# Substitutions in a minibinder against a Bathyarchaeota Snf7 family protein

Target, an Snf7 family protein from Candidatus Bathyarchaeota: MAKIMKNWSGEKEGSFIKKIEEKIHRTPSLQEKISDVIWKLKLQHEQLEHAILKMQRHDKELFEKCVEAQVAEDTAKATIYANECAEIRKMAKIILLSQLAIEKVMLRLETIQEFGNVFTELAPVSGVVKALKGKLAGVLPQVSYELDSIGELLNGMMVESGRVTNIDLPVETEGEESKKILGEASLIAEQKLKEKFPEMSSPEKTVQSIHEKTY

Starting minibinder, 69 residues: SKKKKRKKELEKLLESYQKQYQSRFNRYIAAAADDDDDDDDDEKESLKDQLESLKKAIKIIEKALKKLE

Computed backbone of the complex, before any changes:
Amino acid sequence: MAKIMKNWSGEKEGSFIKKIEEKIHRTPSLQEKISDVIWKLKLQHEQLEHAILKMQRHDKELFEKCVEAQVAEDTAKATIYANECAEIRKMAKIILLSQLAIEKVMLRLETIQEFGNVFTELAPVSGVVKALKGKLAGVLPQVSYELDSIGELLNGMMVESGRVTNIDLPVETEGEESKKILGEASLIAEQKLKEKFPEMSSPEKTVQSIHEKTY
Amino acid sequence: SKKKKRKKELEKLLESYQKQYQSRFNRYIAAAADDDDDDDDDEKESLKDQLESLKKAIKIIEKALKKLE
């Protein structure tokens, strides 16, 4: 949170406007609102990091039990543990994707503060936040709830920016730029998943059924 | 025989985890060699955890193979 965009800090002074300016301490500027959103996203990023560590710990326990069951020729138990690992890794991918997408939108928000094209740049950020709320609802409901609140703040900022700059209606969520950000985050999340979890040399049928993650 | 088939299956499993261990170890050494890069600290910690899990898996399988001799 390094720079303040002067274009959004205030208007010219007059005697009446001067009194309103003295009360500005109660009403956050657009720059302060952007800073608040960045801070809230950083908190959610930290919660996602904690969740990944928790998922890795659970996966480790199940992975080791799966190996023990394989060695004991207990195919039924090995399959159960392998499926449980697969479910943990499915959730972990969603969390990694969300963490990476949050990093991308935080960088974009920092750029907006410095260079001042707020309205057209907030729409992709709002679209990503809304999409991540949906993706996390079944995985980390508390984070999804906080992203919903952040999304409300972003929507309010877009409406305010449109009135002040006389720019048209807010851009729809899930626009082409939002999809690009999410797609890039998804590709990196696949790579990070392979880096954070050992590959299962488990019963081939169980691993193959999870191979098609989109179904 | 069934004992021979089981031994072959365990040897395949062992080889898979040994290969993964070597790959993670090589990445760990590469990350350690670039010690002025702060981004590498998280990678080293993740690799260390994975190496511990793979080492335990290898040990379990090696113990089982020794019993088949």

The site had two parts. A target helix running through E49 to V71 presented hydrophobic L53, F63, V67 and V71 among charged side chains, with E73 in the following loop. Target residues K194 to P203 formed a helix end and a loop. The binder met both parts with its two helices. All structures and effects on binding were computed, and none was tested experimentally. Each design was made from the best design so far and compared with it.

## The target loop and the face beside it

The first design carried Q50R+I61F in binder helix 2. Q50 had hydrogen-bonded to the backbone of target E195 and lain against K196, F197 and P198, while I61 had touched target V67. The change was predicted to hurt binding, and the starting design was kept. The variant could not be placed reliably on the target. Either larger side chain may have crowded the interface, but their effects could not be separated.

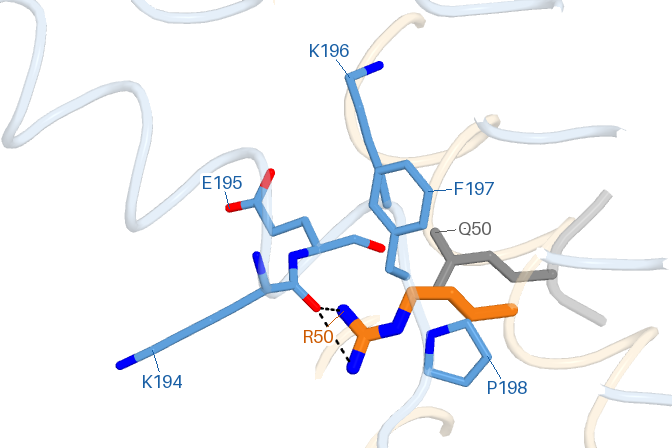
Binder Q50R beside target K194 to P198, with the old side chain in gray, the new one in orange and target residues in blue. The close-ups each come from a single predicted structure, whose polar contacts are dashed; only those that persist from model to model count as bonds in the text.

Y17T+Q20N altered helix 1. Y17 had rested against target F63, V67 and S201 and bonded to the S201 backbone, and Q20 had bonded to the backbone of target E199. This pair greatly worsened predicted binding and was dropped. No dependable pose emerged. Threonine probably could not cover the surface that the aromatic ring had covered, and the shorter asparagine may have fallen short of the loop.

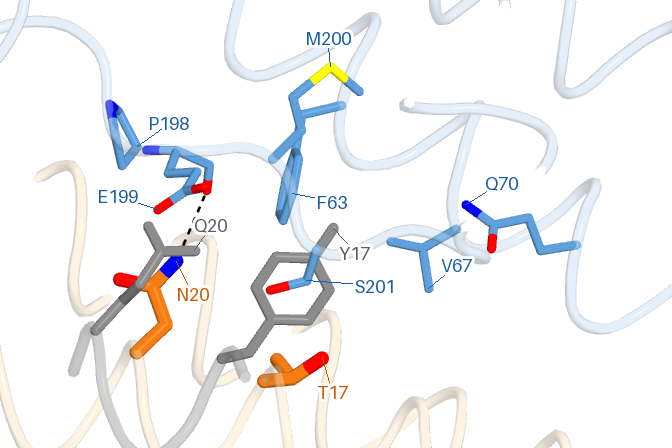
Binder Y17T+Q20N with target F63, V67, Q70 and P198 to S201.

L13W replaced a helix 1 leucine that lay against target Q70 and S201. The design was predicted to be a far better binder and became the best design so far. W13 met the same two residues, while binder I61 lost contact with target V67. The broad indole ring probably filled the space between the target's helix and loop more completely than leucine had.

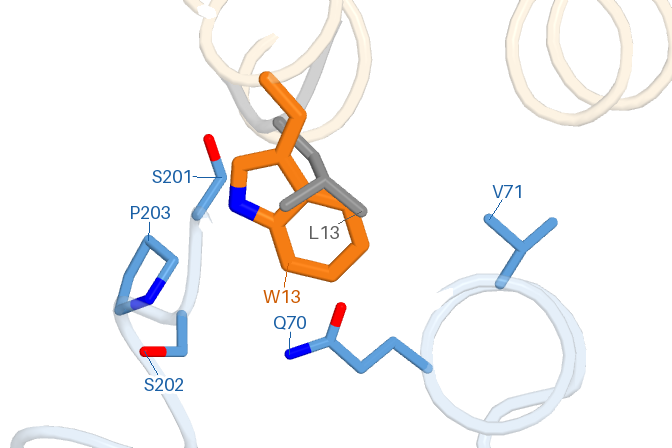
Binder L13W with target Q70, V71 and S201 to P203.

## Helix 1 and its basic side chains

K8R exchanged one positive residue for another at a binder position with no lasting target contact. The change was predicted to be neutral for binding and was not kept. R8 also found no stable partner, which fits a position outside the interface, although binder W13 gained a contact with target S202.

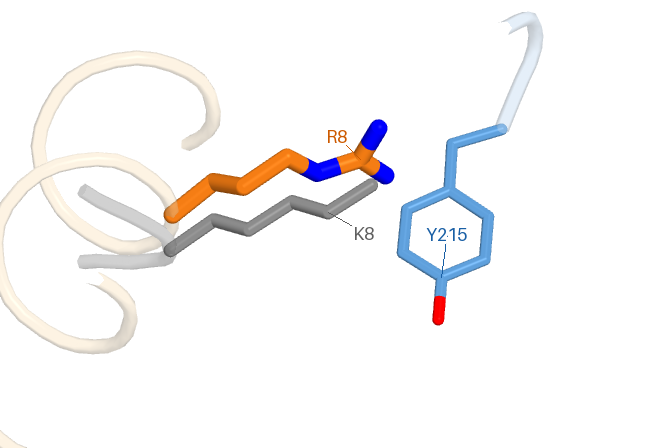
Binder K8R with target Y215.

R6K+R27Y replaced two binder arginines. R6 had hydrogen-bonded to the backbone of target Q70 and V71 and formed a salt bridge with E73, and R27 had bonded to the backbone of target E195. Modeled binding worsened sharply, and both arginines were retained. K6 kept the V71 and E73 interactions but lost the Q70 bond, Y27 made no consistent contact, and binder Q50 lost target P198. Arginine can span neighboring carbonyls more readily than lysine, which may have mattered at position 6, but a poorly accommodated tyrosine could also have been responsible.

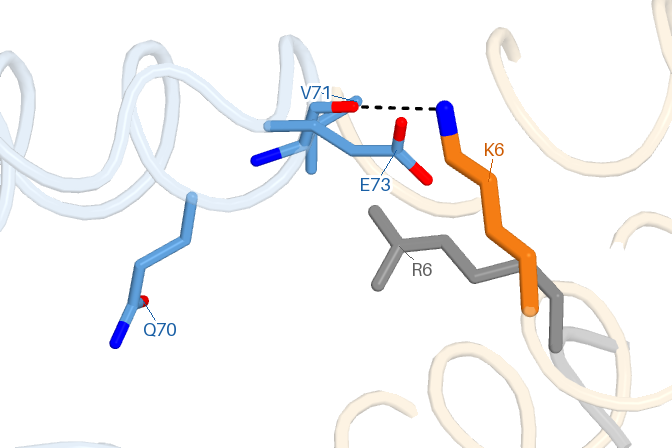
Binder R6K with target Q70, V71 and E73.

## The target helix near L53 and the facing loop

D42V+S53A changed helix 2, where D42 had sat near the like charge of target E49, and S53 had touched target F63 and hydrogen-bonded to E64. The result was a better predicted binder, and both substitutions were carried forward. V42 lay against target E49 and L53, and A53 against target K60 and F63. Relief of charge repulsion, added nonpolar contact and alanine's preference for helices were all plausible contributors, though neither substitution was tried alone.

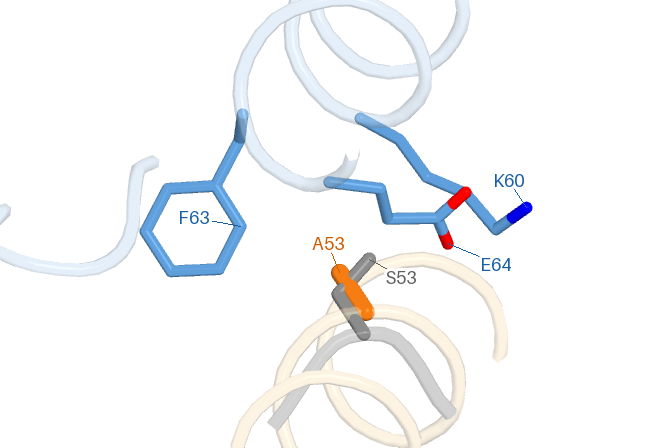
Binder S53A with target K60, F63 and E64.

S16N lengthened a helix 1 side chain that only grazed target S201. The change had little effect on computed binding, so S16 stayed. N16 hydrogen-bonded to S201, and binder W13 reached target S202. A polar bond of this kind may gain little because it replaces bonds to water.

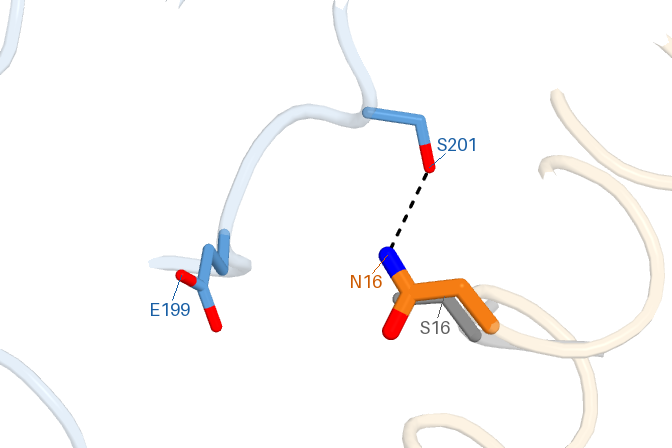
Binder S16N with target E199 and S201.

E45L+Q50H replaced two polar residues of helix 2. E45 had formed a salt bridge with target R57, while Q50 had bonded to the backbone of target K196 and touched K196 and P198. The pair weakened predicted binding and was set aside. L45 only brushed target L53. H50 bonded to the backbone of target E195 and lay along K196 to P198, while binder R27 traded its E195 backbone bond for a salt bridge. Histidine may have suited this backbone less well than glutamine, though its effect was not isolated.

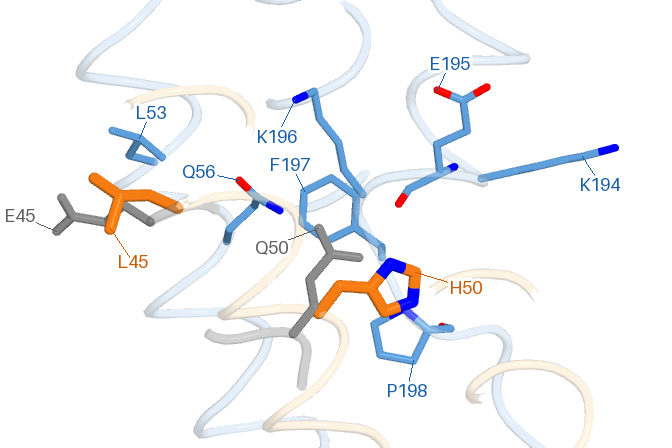
Binder E45L+Q50H with target L53, Q56 and K194 to P198.

K5R+D49I altered both binder helices. K5 had no persistent target contact, whereas D49 had formed a salt bridge with target R57 and touched K60. The design was predicted to bind better and became the best design so far. R5 remained unengaged, but I49 settled against target Q56, R57 and K60, and binder E45 and W13 gained contacts with target L53 and S202, respectively. Salt bridges to target K60 and E64 were lost. Isoleucine lying on the hydrocarbon stems of long polar side chains seemed the likelier cause, although a contribution from R5 could not be excluded.

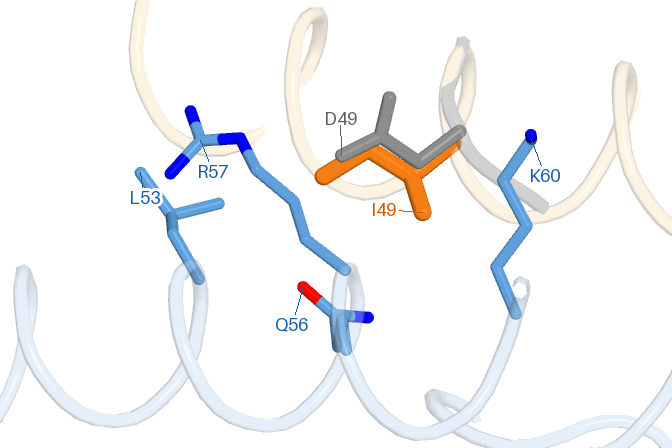
Binder D49I with target L53, Q56, R57 and K60.

## The target backbone at E195 and V71

R27K replaced the binder arginine bonded to the backbone of target E195. The change was neutral for predicted binding and was not adopted. K27 made only glancing contact with E195, suggesting that the bond was dispensable, at least while the positive charge remained.

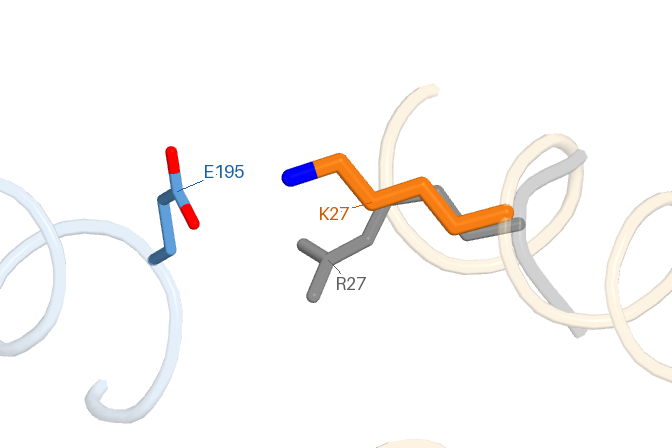
Binder R27K with target E195.

R6V+R27E changed that same arginine together with binder R6, which had engaged target Q70, V71 and E73. Computed binding became far worse, and the design was discarded. Its pose was too uncertain to assign contacts. Valine cannot supply arginine's side-chain hydrogen bonds or salt bridge, and glutamate would bring a negative charge near target E195, so either substitution could have been costly.

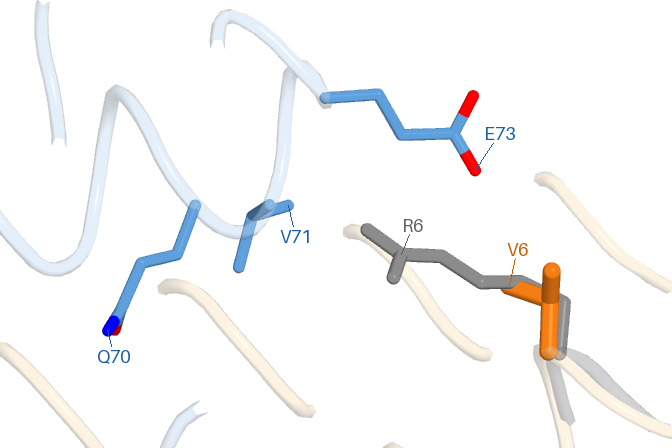
Binder R6V, with the variant laid onto the earlier design's pose, beside target Q70, V71 and E73.

## The surface around target V67 and V71

In E9I+I60A, binder E9 had skimmed target P203, and binder I60 had rested on target V67, E68 and V71. The design was expected to bind about equally well and was not kept. I9 had no regular partner, and A60 scarcely reached V71. Binder K56 regained a salt bridge with target E64, while binder A57 lost target F63. The packing of I60 apparently contributed little, unless other changes offset its loss.

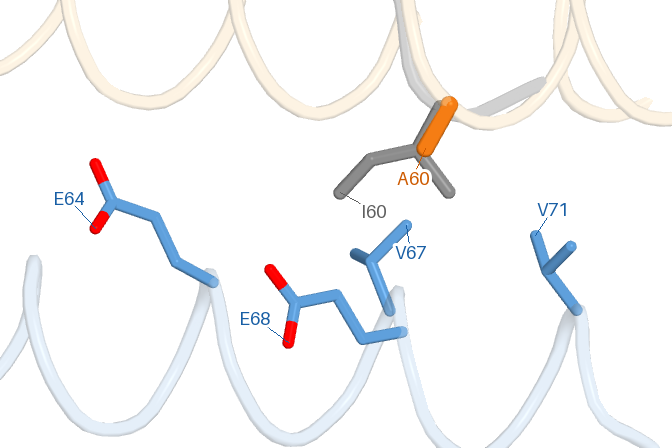
Binder I60A with target E64, V67, E68 and V71.

S16N+I60F enlarged the same isoleucine and replaced binder S16, which by now hydrogen-bonded to target S201. The change made no clear difference to predicted binding and was not carried forward. N16 lightly touched target E199 and S201, and F60 covered target E64, V67 and E68 but not V71. Position 60 seemed to tolerate very different sizes.

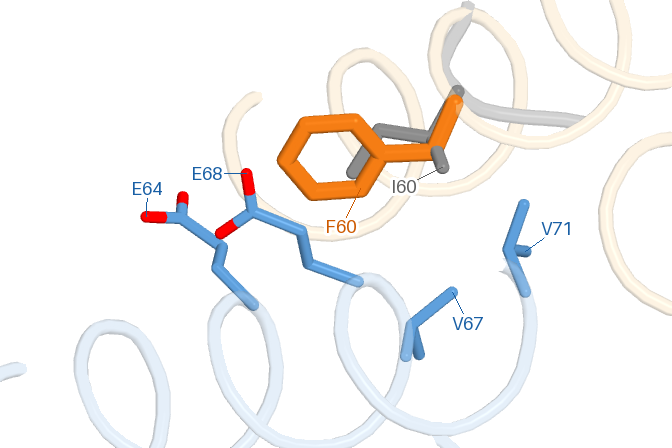
Binder I60F with target E64, V67, E68 and V71.

L10I moved the branch point of a helix 1 side chain in marginal contact with target V71. It left modeled binding about the same, and leucine stayed. I10 made no sustained contact. Binder I61 and A64 gained contacts on the target helix as W13 and Y17 lost some on the loop, and these shifts may have balanced.

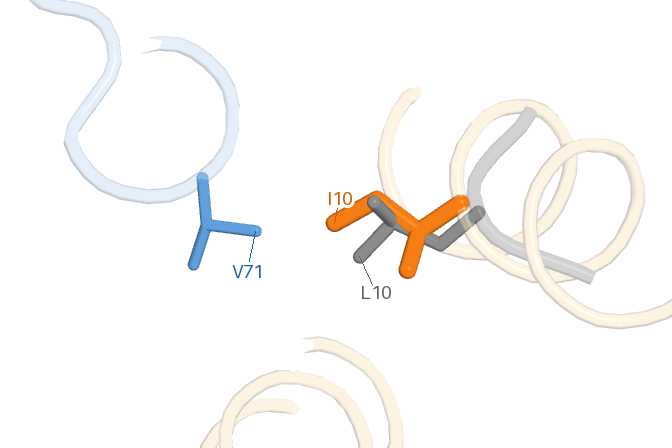
Binder L10I with target V71.

## Charged residues along the target helix

E52Q+K56Q removed two charges from helix 2. E52 had been at the edge of contact with target K60 and E64, and K56 had leaned on target E64. The prediction indicated a comparable binder, and neither substitution was kept. Binder Q52 lay against target K60, and binder Q56 still met target E64, suggesting that this pair did not need to be charged.

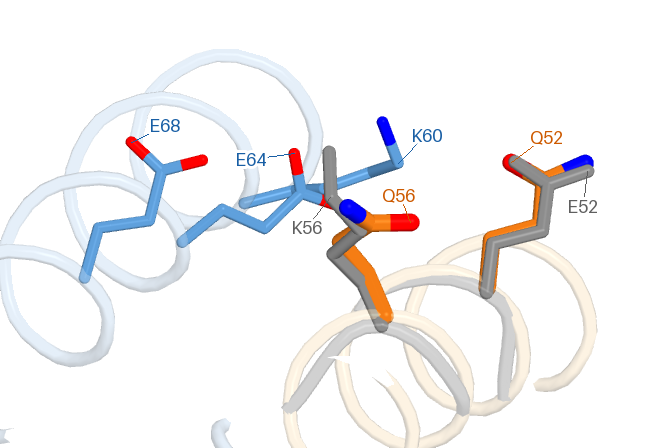
Binder E52Q+K56Q with target K60, E64 and E68.

E45R+I49V reversed one binder charge and shortened a nearby side chain. E45 had touched target L53 and paired with R57, and I49 had covered target Q56, R57 and K60. The change was computed to be neutral for binding and was not retained. V49 kept the same partners, and R45 still touched L53 despite sitting near the positive R57. Nonpolar contact therefore appeared to matter more here than the salt bridge.

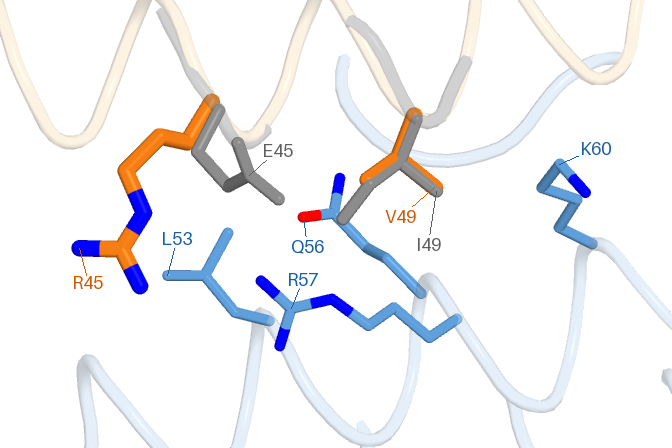
Binder E45R+I49V with target L53, Q56, R57 and K60.

I60R+I61V altered adjacent helix 2 residues. I60 had contacted target V67, E68 and V71, while I61 had only just reached V71. Predicted binding hardly moved, and both isoleucines stayed. R60 formed a salt bridge with target E68, and V61 remained peripheral. Binder K56 paired with target E64, but binder W13, Y17 and A57 each lost some packing, so polar gains may have offset those losses.

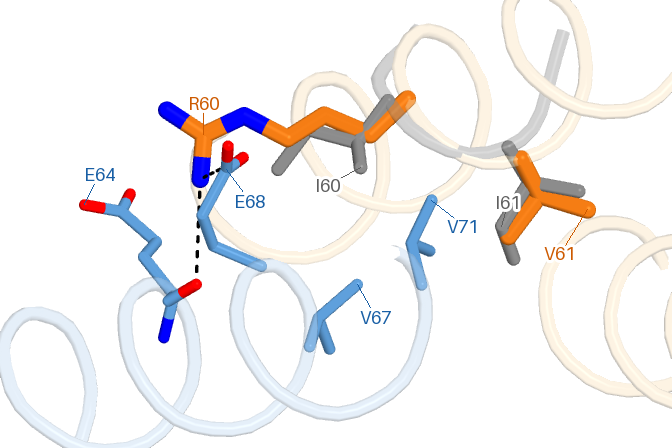
Binder I60R+I61V with target E64, V67, E68 and V71.

## The aromatic contact at target F63

Y17F+E52D removed the hydroxyl of binder Y17, which had touched target F63, V67 and S201 and bonded to the S201 backbone. It also shortened binder E52, loosely associated with target K60 and E64. The design was predicted to be a similar binder and was not adopted. F17 kept F63 and V67 and met target M200 in place of S201, while D52 stayed marginal. Binder W13 gained contact with V67 and a bond to the M200 backbone, and binder K12 paired with target E204. The ring thus seemed more important than the hydroxyl, although these new contacts may have compensated.

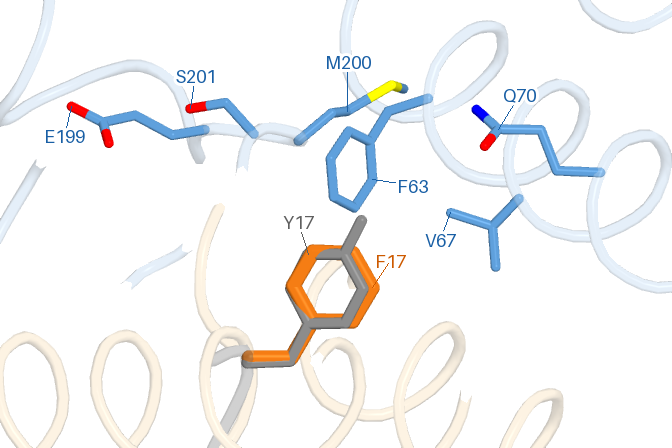
Binder Y17F with target F63, V67, Q70 and E199 to S201.

## The whole interface

The best design overall carried K5R+L13W+D42V+D49I+S53A. It was predicted to bind far better than the starting design, and its interface was modeled with confidence.

Final sequence: SKKKRRKKELEKWLESYQKQYQSRFNRYIAAAADDDDDDDDVEKESLKIQLEALKKAIKIIEKALKKLE

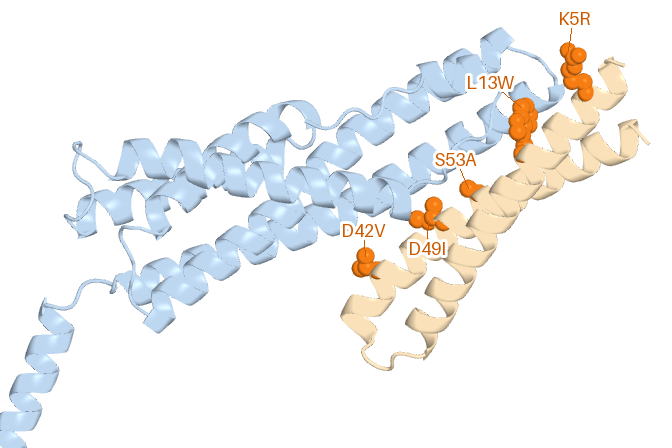
The final complex, with the target in pale blue, the binder in pale orange and side chains that differ from the start as orange spheres.

The predictions favored aromatic side chains between the target's helix and loop. Binder W13, against target Q70 and S201 to P203, gave the only gain traced to a single substitution. Binder position 17 accepted tyrosine or phenylalanine against target F63 and V67. Along helix 2, the favored designs had small or branched nonpolar residues: valine at 42, isoleucine or valine at 49 and alanine at 53. These suited even a highly charged stretch of the target, although the evidence came from paired substitutions.

The predictions also favored keeping polar side chains that reached the target backbone, namely binder R6 at target Q70 and V71, binder Q20 at target E199, and binder Q50 at target E195 and K196, along with arginine or lysine at binder position 27. They argued against replacing R6 while removing the positive charge at 27, against shrinking positions 17 and 20 together, and against both pairs that replaced Q50. The substitutions tried at binder positions 8, 9, 10, 16, 52, 56 and 60 offered no clear predicted benefit, even when they added a hydrogen bond or salt bridge.